# Reshaping a minibinder against a Desulfovibrio antitoxin-domain protein

Our target is a protein from an unclassified Desulfovibrio that contains an antitoxin Xre/MbcA/ParS-like toxin-binding domain. The site is a largely helical surface with a neighbouring loop, mixing hydrophobic patches with charged side chains.

Here is the target: MPATCQTQAPVSRHAASPIVDFSAKADRDRLSPSAIKGFCNIMAKWSIRDADAKALLGVVSNGRYYVMKKAPESALLSQDELHRVSFLVGIFKALHILFGEELADAWVQRPNQNRIFRGATPLAYLIRGGLPAFQTVRRLLDARRGGQA

And here is our 67-residue starting binder: QEDKKYIIKFLNKLTEKAKRRGNSKLADILEALLIEFVVNPESKFFKAFKKYGDEEKLKKFIKKLAK

Modelled complex:
């Protein structure tokens, strides 16, 4: 039967709502392996050092970070970490819509004169500002795409 | 909303299909798109996808992420 719209957590597996919600631990745990794999793939494509990748994910523990990288099927990400991955996937996607493949993958490490970055790299901006900076960069890239019909 | 449920259902269906075929890499990519969609369902990419059924943009993105 068609599911009715449910915008509220938690999600019942019998309730005909397939909505994934990061507030529910079961949903976080289900998505965590794919999230860390997607994160690592993006870091590889952007050529990001592990120290900077750890900072982007907001992980404090070196041990935990490297365990998740080596054993992604066992990864359990927090809501904050999943939000960070979500924004990074969006930024990656927006870059590949806007630019050719080489520039799209180089962009985060190129010094950028936009008022937001003021000559620093977008990578440095993202690391320093955390989730608010992720949102700002995502919004910047979306605004550039808004000129297309 | 109904459009959000449609896209989630579509991504889940494709993910299950990929898993049945043993294509774990594709399944992981599709779940990454779901992770993005949950936080930012109003992005212009998903709005354009819904409006035009832009499977080709989805395939192109999947190819880039899979490389």
């Amino acid at each position: 039967m068609p599911a009715t719209c449910q915008t509220q957590a938690p999600v019942s597996r019998h309730a005909a709502s397939p909505i994934v919600d990061f507030s529910a631990k079961a949903d976080r745990d289900r998505l965590s392996p794919s999230a860390i794999k997607g994160f690592c793939n993006i870091m590889a494509k952007w050529s990001i050092r592990d120290a900077d990748a750890k900072a982007l994910l907001g992980v404090v523990s070196n041990g935990r970070y490297y365990v998740m990288k080596k054993a992604p099927e066992s990864a359990l990400l927090s809501q904050d970490e999943l939000h960070r991955v979500s924004f990074l996937v969006g930024i990656f996607k927006a870059l590949h819509i806007l630019f050719g493949e080489e520039l799209a993958d180089a962009w985060v490490q190129r010094p950028n004169q936009n008022r937001i970055f003021r000559g620093a790299t977008p990578l440095a901006y993202l690391i320093r500002g955390g989730l608010p900076a992720f949102q700002t960069v995502r919004r910047l890239l979306d605004a550039r795409r808004g000129g297309q019909a | 909303q109904e459009d959000k449920k449609y896209i989630i259902k579509f991504l889940n269906k494709l993910t299950e299909k990929a898993k049945r075929r043993g294509n774990s890499k594709l399944a992981d990519i599709l779940e990454a798109l779901l992770i993005e969609f949950v936080v930012n369902p109003e992005s212009k990419f998903f709005k354009a996808f819904k409006k035009y059924g832009d499977e080709e943009k989805l395939k192109k993105f999947i190819k880039k992420l899979a490389k």

The binder's second helix lies across the site, its third and fourth helices reach the region around target Lys93, and its first touches the loop. All structures and effects are computed, and none has been confirmed by experiment. Each trial changes the running best, and every replacement is made in the binder.

## Trial 1: Isoleucine in place of Ala32

This replacement is predicted to improve binding. Alanine, in the second helix, only grazes target Val89, whereas isoleucine rests against both Val89 and Gly38. The larger hydrophobic group probably fills the space beside that glycine, outweighing some contacts lost by the binder's fourth helix. Ile32 enters the running best.

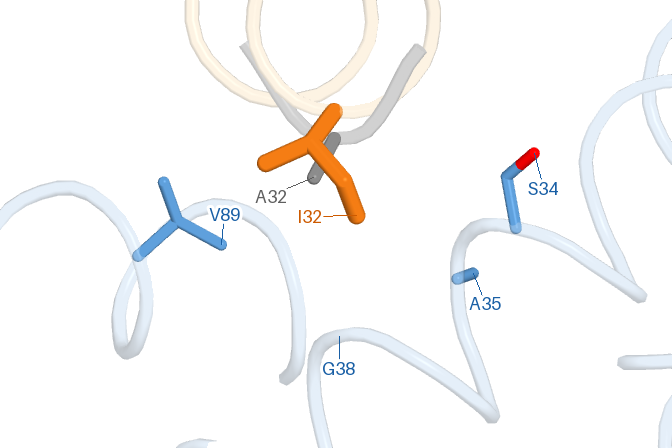
Isoleucine (orange) in place of Ala32 (gray), with target Ser34, Ala35, Gly38 and Val89 in blue. Throughout, dashed lines are the polar contacts of just the one model drawn; only those that persist from model to model count as bonds in the text.

## Trial 2: Methionine in place of Ala66

Methionine is predicted to be tolerated, with no real gain. Neither side chain makes lasting contact with the target from this end of the fourth helix, and we keep alanine.

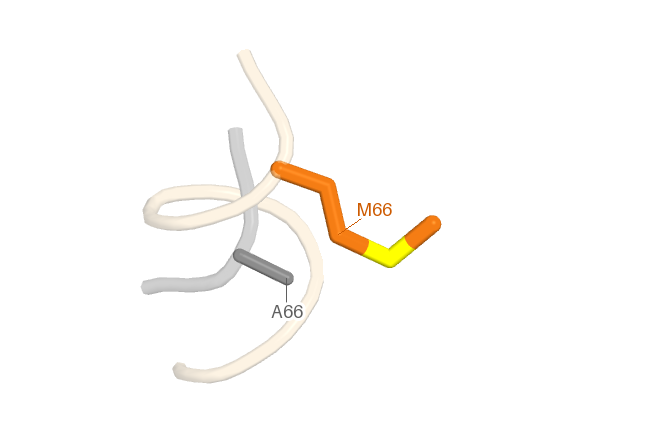
Methionine in place of Ala66, with no target residue close enough to draw.

## Trial 3: Phenylalanine in place of Val38

This one is predicted to be severely damaging. Valine, in the second helix, nestles against target Val20, Asp21 and Phe22, but with phenylalanine no reliable bound arrangement emerges. The ring may be too bulky for that loop, so valine stays.

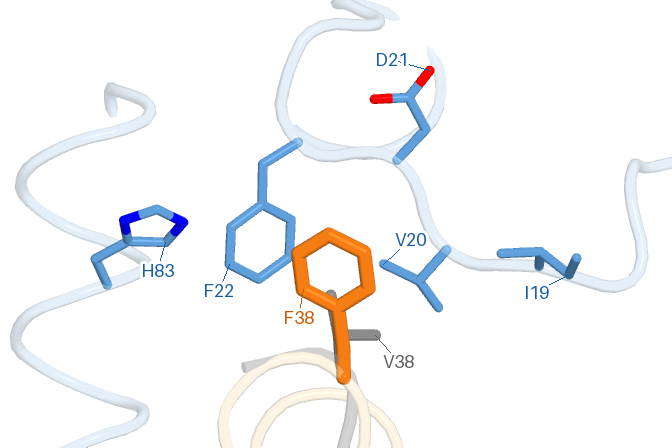
Phenylalanine in place of Val38, near target Val20, Asp21 and Phe22.

## Trial 4: Glutamine in place of Glu31, aspartate in place of Ser43

Together, these are predicted to boost binding greatly. Glutamine, in the second helix, gives up glutamate's salt bridge to target Arg30 and hydrogen bond to Ser34. In the following loop, where serine had no steady partner, aspartate forms salt bridges with target Lys93, Arg138 and Arg145, despite the like charge of nearby Asp142. That pairing is the likeliest source of the gain, although we cannot separate the replacements. Both go forward.

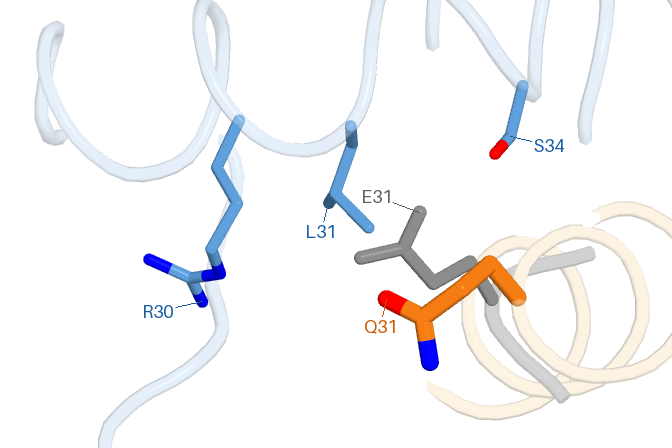
Glutamine in place of Glu31, beside target Arg30, Leu31 and Ser34.

## Trial 5: Phenylalanine in place of Asn40

Predicted binding hardly moves. This loop asparagine brushes target Arg138 and Asp142; the ring leans on Arg138 and Phe87. Meanwhile binder Val39 loses its contact with Phe87, so we may just be trading one contact for another. Asparagine remains.

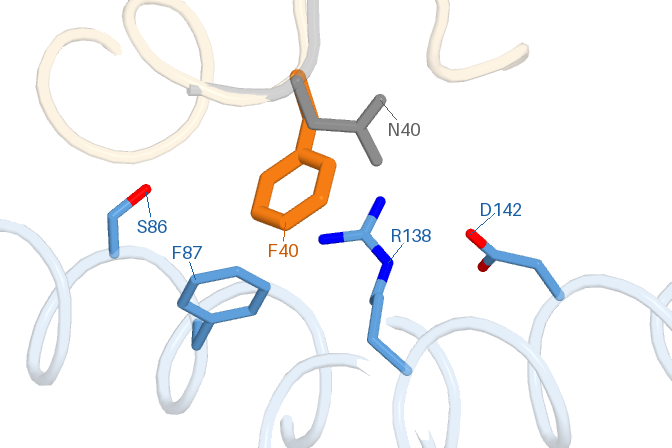
Phenylalanine in place of Asn40, near target Phe87, Arg138 and Asp142.

## Trial 6: Tyrosine in place of both Phe45 and Leu65

The pair is expected to reduce affinity. In the third helix, Tyr45 touches target Lys93 just as phenylalanine did. In the fourth, Tyr65 keeps leucine's contacts and adds hydrogen bonds to target Gly38 and Lys45. However, binder residues 44, 61 and 64 lose contacts, perhaps because the larger side chains shift the fit. We take neither forward.

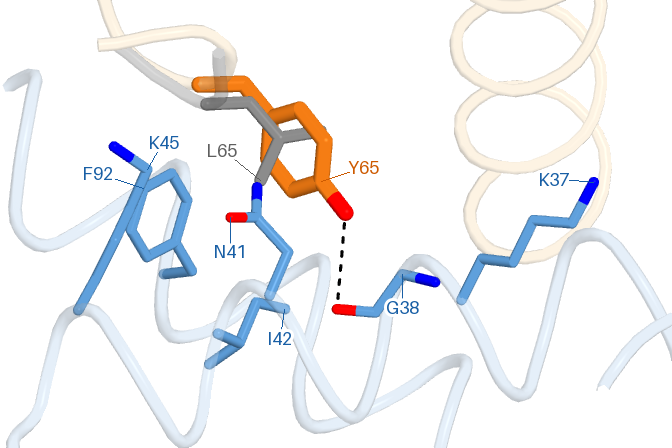
Tyrosine in place of Leu65, among target Gly38, Asn41, Ile42, Lys45 and Phe92.

## Trial 7: Histidine in place of Phe61

Histidine is predicted to impair binding sharply. Phenylalanine, in the fourth helix, lies against target Phe92 and Lys93. Histidine holds neither, and binder Lys64 loses contacts too. A polar ring seems a poor match for an aromatic face and a lysine's hydrocarbon stem, so we discard it.

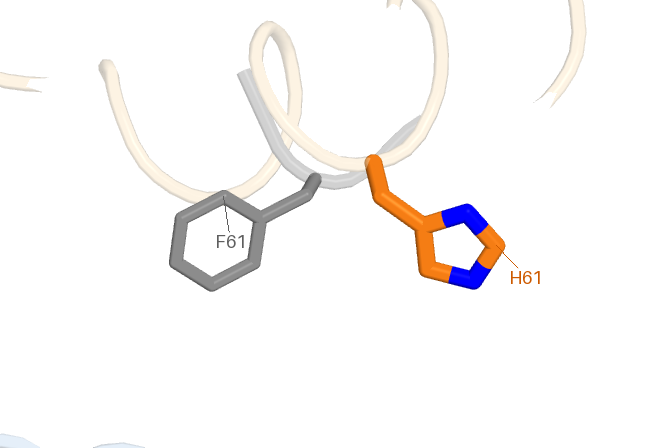
Histidine in place of Phe61, with no target residue within drawing range.

## Trial 8: Isoleucine in place of both Val38 and Asn40

We see a steep fall in predicted binding, and both are dropped. With no trustworthy complex, the new contacts are unknown. Crowding at position 38, against target Val20 and Phe22, would fit the earlier phenylalanine result, but Ile40 could also contribute.

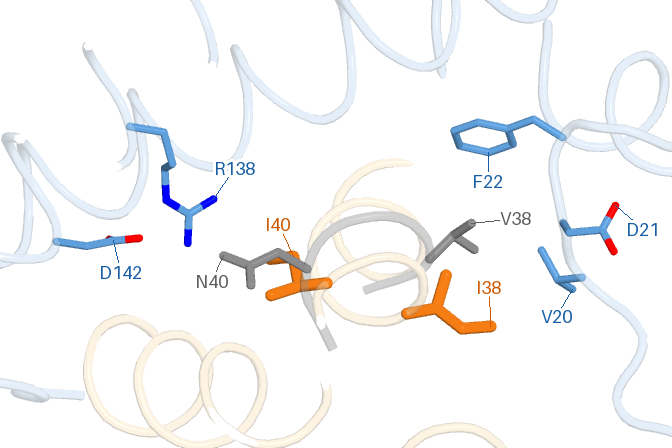
Isoleucine in place of Val38 and Asn40, laid onto the earlier pose near target Val20, Phe22, Arg138 and Asp142.

## Trial 9: Serine in place of Asp43, histidine in place of Lys67

These replacements are predicted to diminish binding. Serine cannot make aspartate's salt bridges and only skims target Lys93. At the binder's tail, histidine gives up lysine's salt bridge to target Glu101. Either loss could matter, and the running best stands.

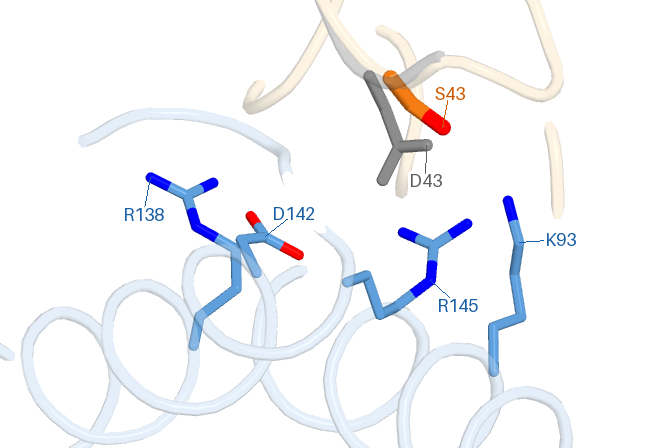
Serine in place of Asp43, facing target Lys93, Arg138, Asp142 and Arg145.

## Trial 10: Phenylalanine in place of Ala66, leucine in place of Lys67

This combination is predicted to be tolerated, without benefit. Alanine only grazed target Asn41, while Phe66 reaches Phe92. Leucine forfeits the Glu101 salt bridge, and binder Phe61 and Lys64 lose contacts. Gains and losses may cancel, or the tail may matter little. Neither replacement is kept.

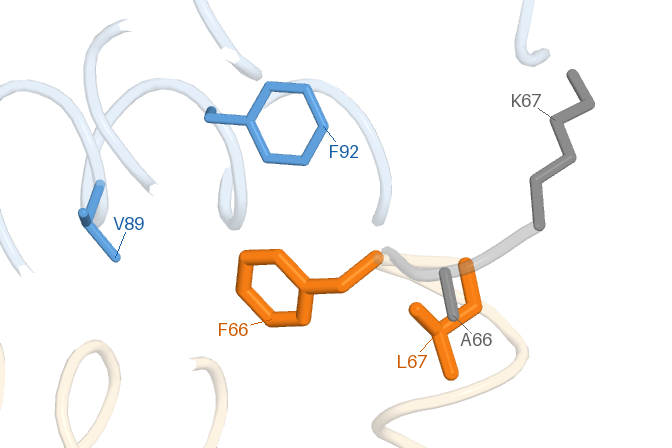
Phenylalanine in place of Ala66 and leucine in place of Lys67, with target Val89 and Phe92.

## Trial 11: Arginine in place of Lys67

Arginine is expected to leave affinity about the same. It preserves the positive charge and the salt bridge to target Glu101, while sitting near the similarly charged Lys45. We stay with lysine.

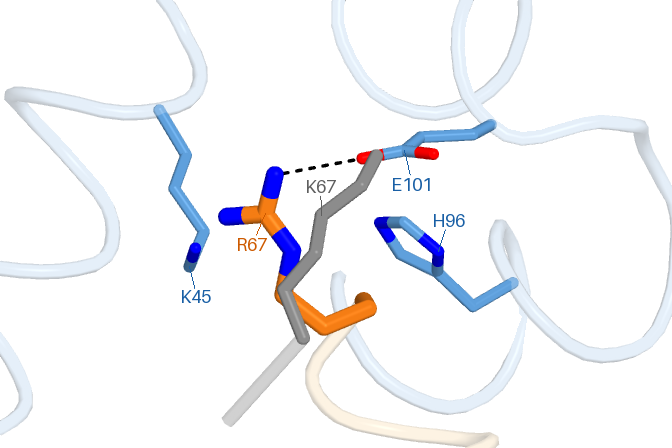
Arginine in place of Lys67, near target Lys45, His96 and Glu101.

## Trial 12: Histidine in place of Phe45

This replacement is predicted to be damaging. Histidine trades phenylalanine's packing against target Lys93 for contact with Ile97 and a hydrogen bond to Arg145. Binder residues 44, 61 and 64 also lose contacts. The new bond apparently cannot repay those losses, so phenylalanine stays.

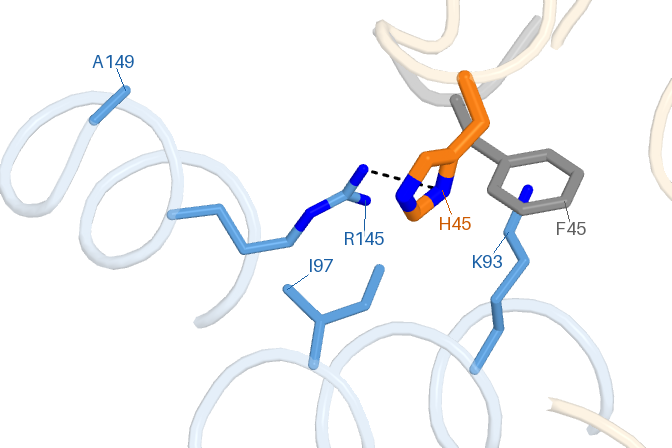
Histidine in place of Phe45, among target Lys93, Ile97, Arg145 and Ala149.

## Trial 13: Methionine in place of Phe61

Methionine is expected to enhance affinity. It keeps the contact with target Lys93, though not with Phe92. Elsewhere, binder Phe46 now meets Lys93, and binder Lys67 settles against Glu101. Methionine is nonpolar, unlike the histidine we tried here, and its flexibility may let its neighbours sit closer. Met61 joins the running best.

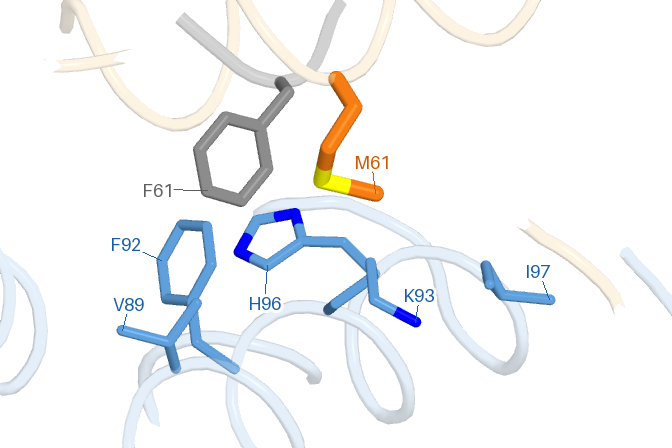
Methionine in place of Phe61, beside target Phe92, Lys93, His96 and Ile97.

## Trial 14: Glutamine in place of Asn12, asparagine in place of Asp43

The pair is predicted to impair binding severely, and yields no dependable complex. Asn12, in the first helix, had no steady target partner, so suspicion falls on position 43. Asparagine resembles aspartate but lacks the charge to pair with target Lys93, Arg138 and Arg145. Still, the milder result with serine cautions against blaming charge alone. We drop both.

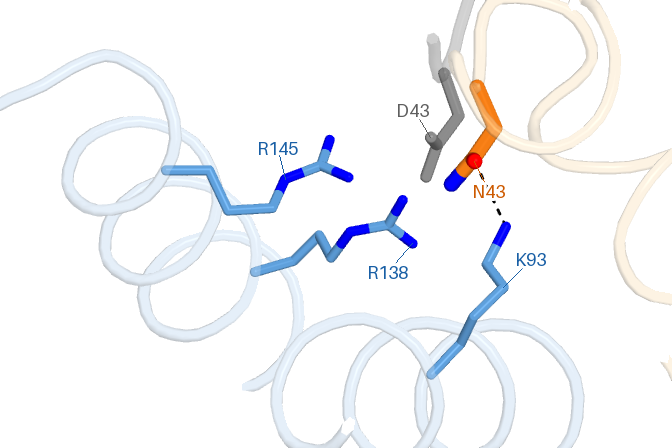
Asparagine in place of Asp43, near target Lys93, Arg138 and Arg145.

## Trial 15: Valine in place of Leu65, glutamine in place of Lys67

Here the replacements are expected to reduce affinity substantially. Valine touches target Lys93 but loses leucine's packing on Phe92 and backbone hydrogen bond to Asn41. Glutamine keeps a backbone bond to target Lys45 but cannot form the Glu101 salt bridge. This trial alone cannot apportion the loss, and neither is retained.

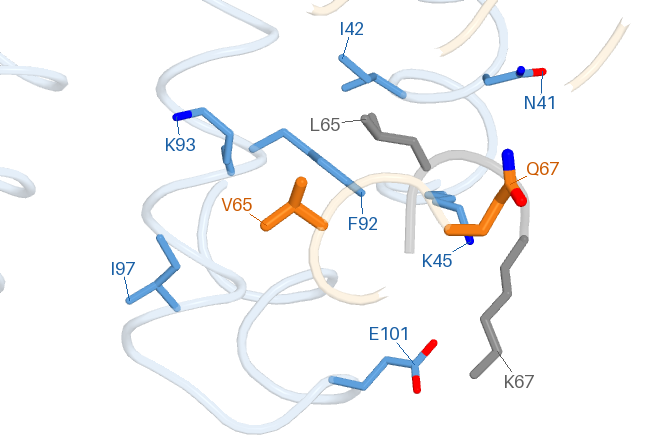
Valine in place of Leu65 and glutamine in place of Lys67, near target Asn41, Lys45, Phe92, Lys93 and Glu101.

## Trial 16: Aspartate in place of Glu36

Shortening this second-helix acid is predicted to be tolerated. Aspartate loses contact with target Gly90 but still touches Val89 and pairs with Lys93 and Arg138. Charge seems more important than reach. With nothing gained, glutamate remains.

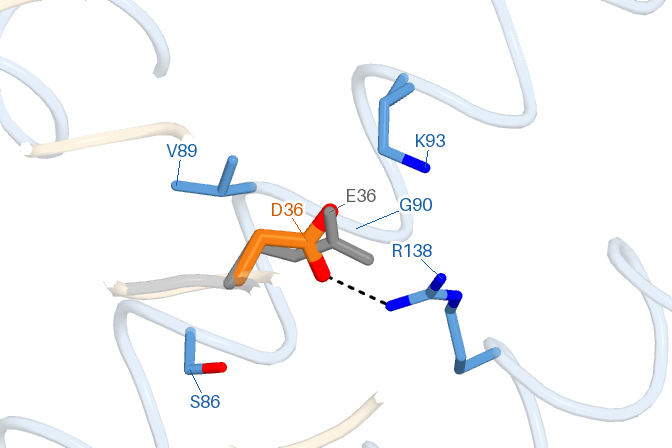
Aspartate in place of Glu36, with target Val89, Gly90, Lys93 and Arg138.

## Trial 17: Valine in place of Leu65

By itself, valine is predicted to diminish binding sharply, so it could account for the loss in trial 15. It only grazes target Phe92, and the backbone bond to Asn41 disappears. Valine probably lacks leucine's reach, and its branching near the backbone suits a helix less well. Leucine stays.

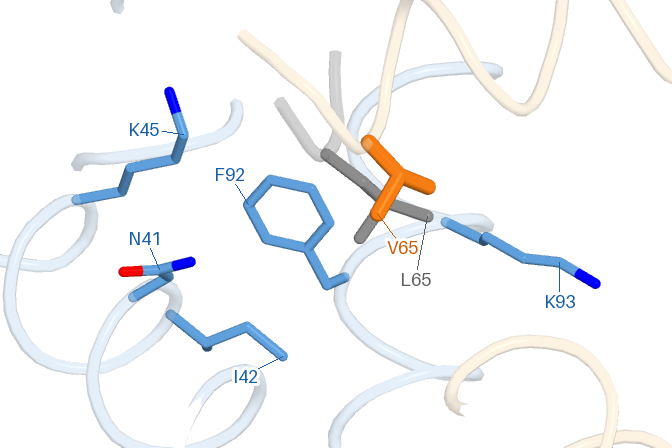
Valine in place of Leu65, near target Asn41, Ile42, Lys45, Phe92 and Lys93.

## Trial 18: Alanine in place of Asp28

Alanine is predicted to be highly damaging. From the second helix, aspartate makes a hydrogen bond to target Ser34 and a salt bridge to Lys37. Alanine can offer neither, and no convincing bound arrangement is found. We keep what appears to be a polar anchor.

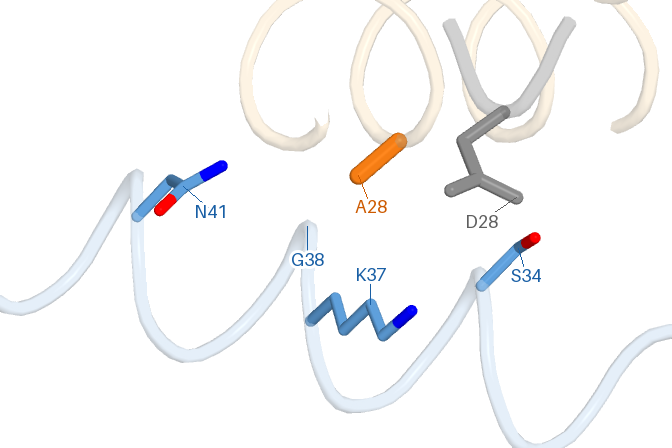
Alanine in place of Asp28, beside target Ser34 and Lys37.

## Trial 19: Tyrosine in place of Phe46

Predicted binding is essentially unchanged. Either ring packs against target Lys93 from the third helix, and the hydroxyl finds no new target partner. Phenylalanine remains.

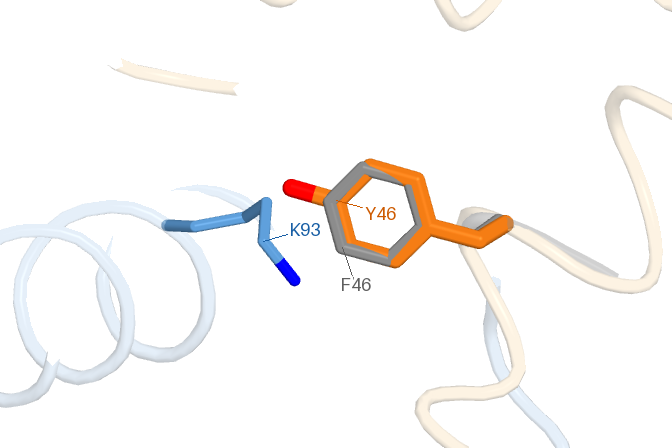
Tyrosine in place of Phe46, next to target Lys93.

## What this target wants from a binder

The best design overall comes from trial 13: QEDKKYIIKFLNKLTEKAKRRGNSKLADILQILLIEFVVNPEDKFFKAFKKYGDEEKLKKMIKKLAK

It carries Gln31, Ile32, Asp43 and Met61, and is predicted to bind far better than the starting design, with a confidently modelled interface.

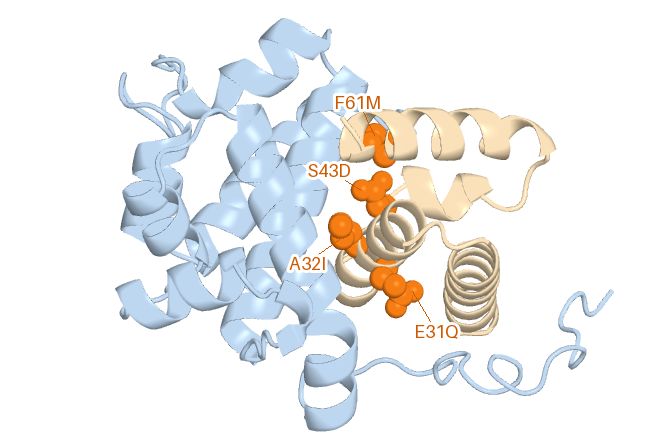
The final complex, with the target pale blue, the binder pale orange and the replaced side chains as orange spheres.

The predictions favor acids facing the target's basic residues: binder Asp28 at Lys37, either acid at position 36 near Lys93 and Arg138, and Asp43 among Lys93, Arg138 and Arg145. The case for Asp43 rests on paired replacements.

They also favor well-fitted hydrophobic side chains. Binder Ile32 covers target Gly38 and Val89, compact Val38 meets Val20 and Phe22, and Leu65 reaches Phe92. Binder Phe45, a ring at position 46 and flexible Met61 surround target Lys93. Binder Ile35 and Val39 also pack into the site, but are never varied.

The predictions argue against removing the charge at binder position 28 and probably 43, enlarging 38, shortening 65, or putting histidine at 45 or 61. Positions 40, 66 and 67 accept some changes without gain, so an added contact alone is no promise of better predicted binding.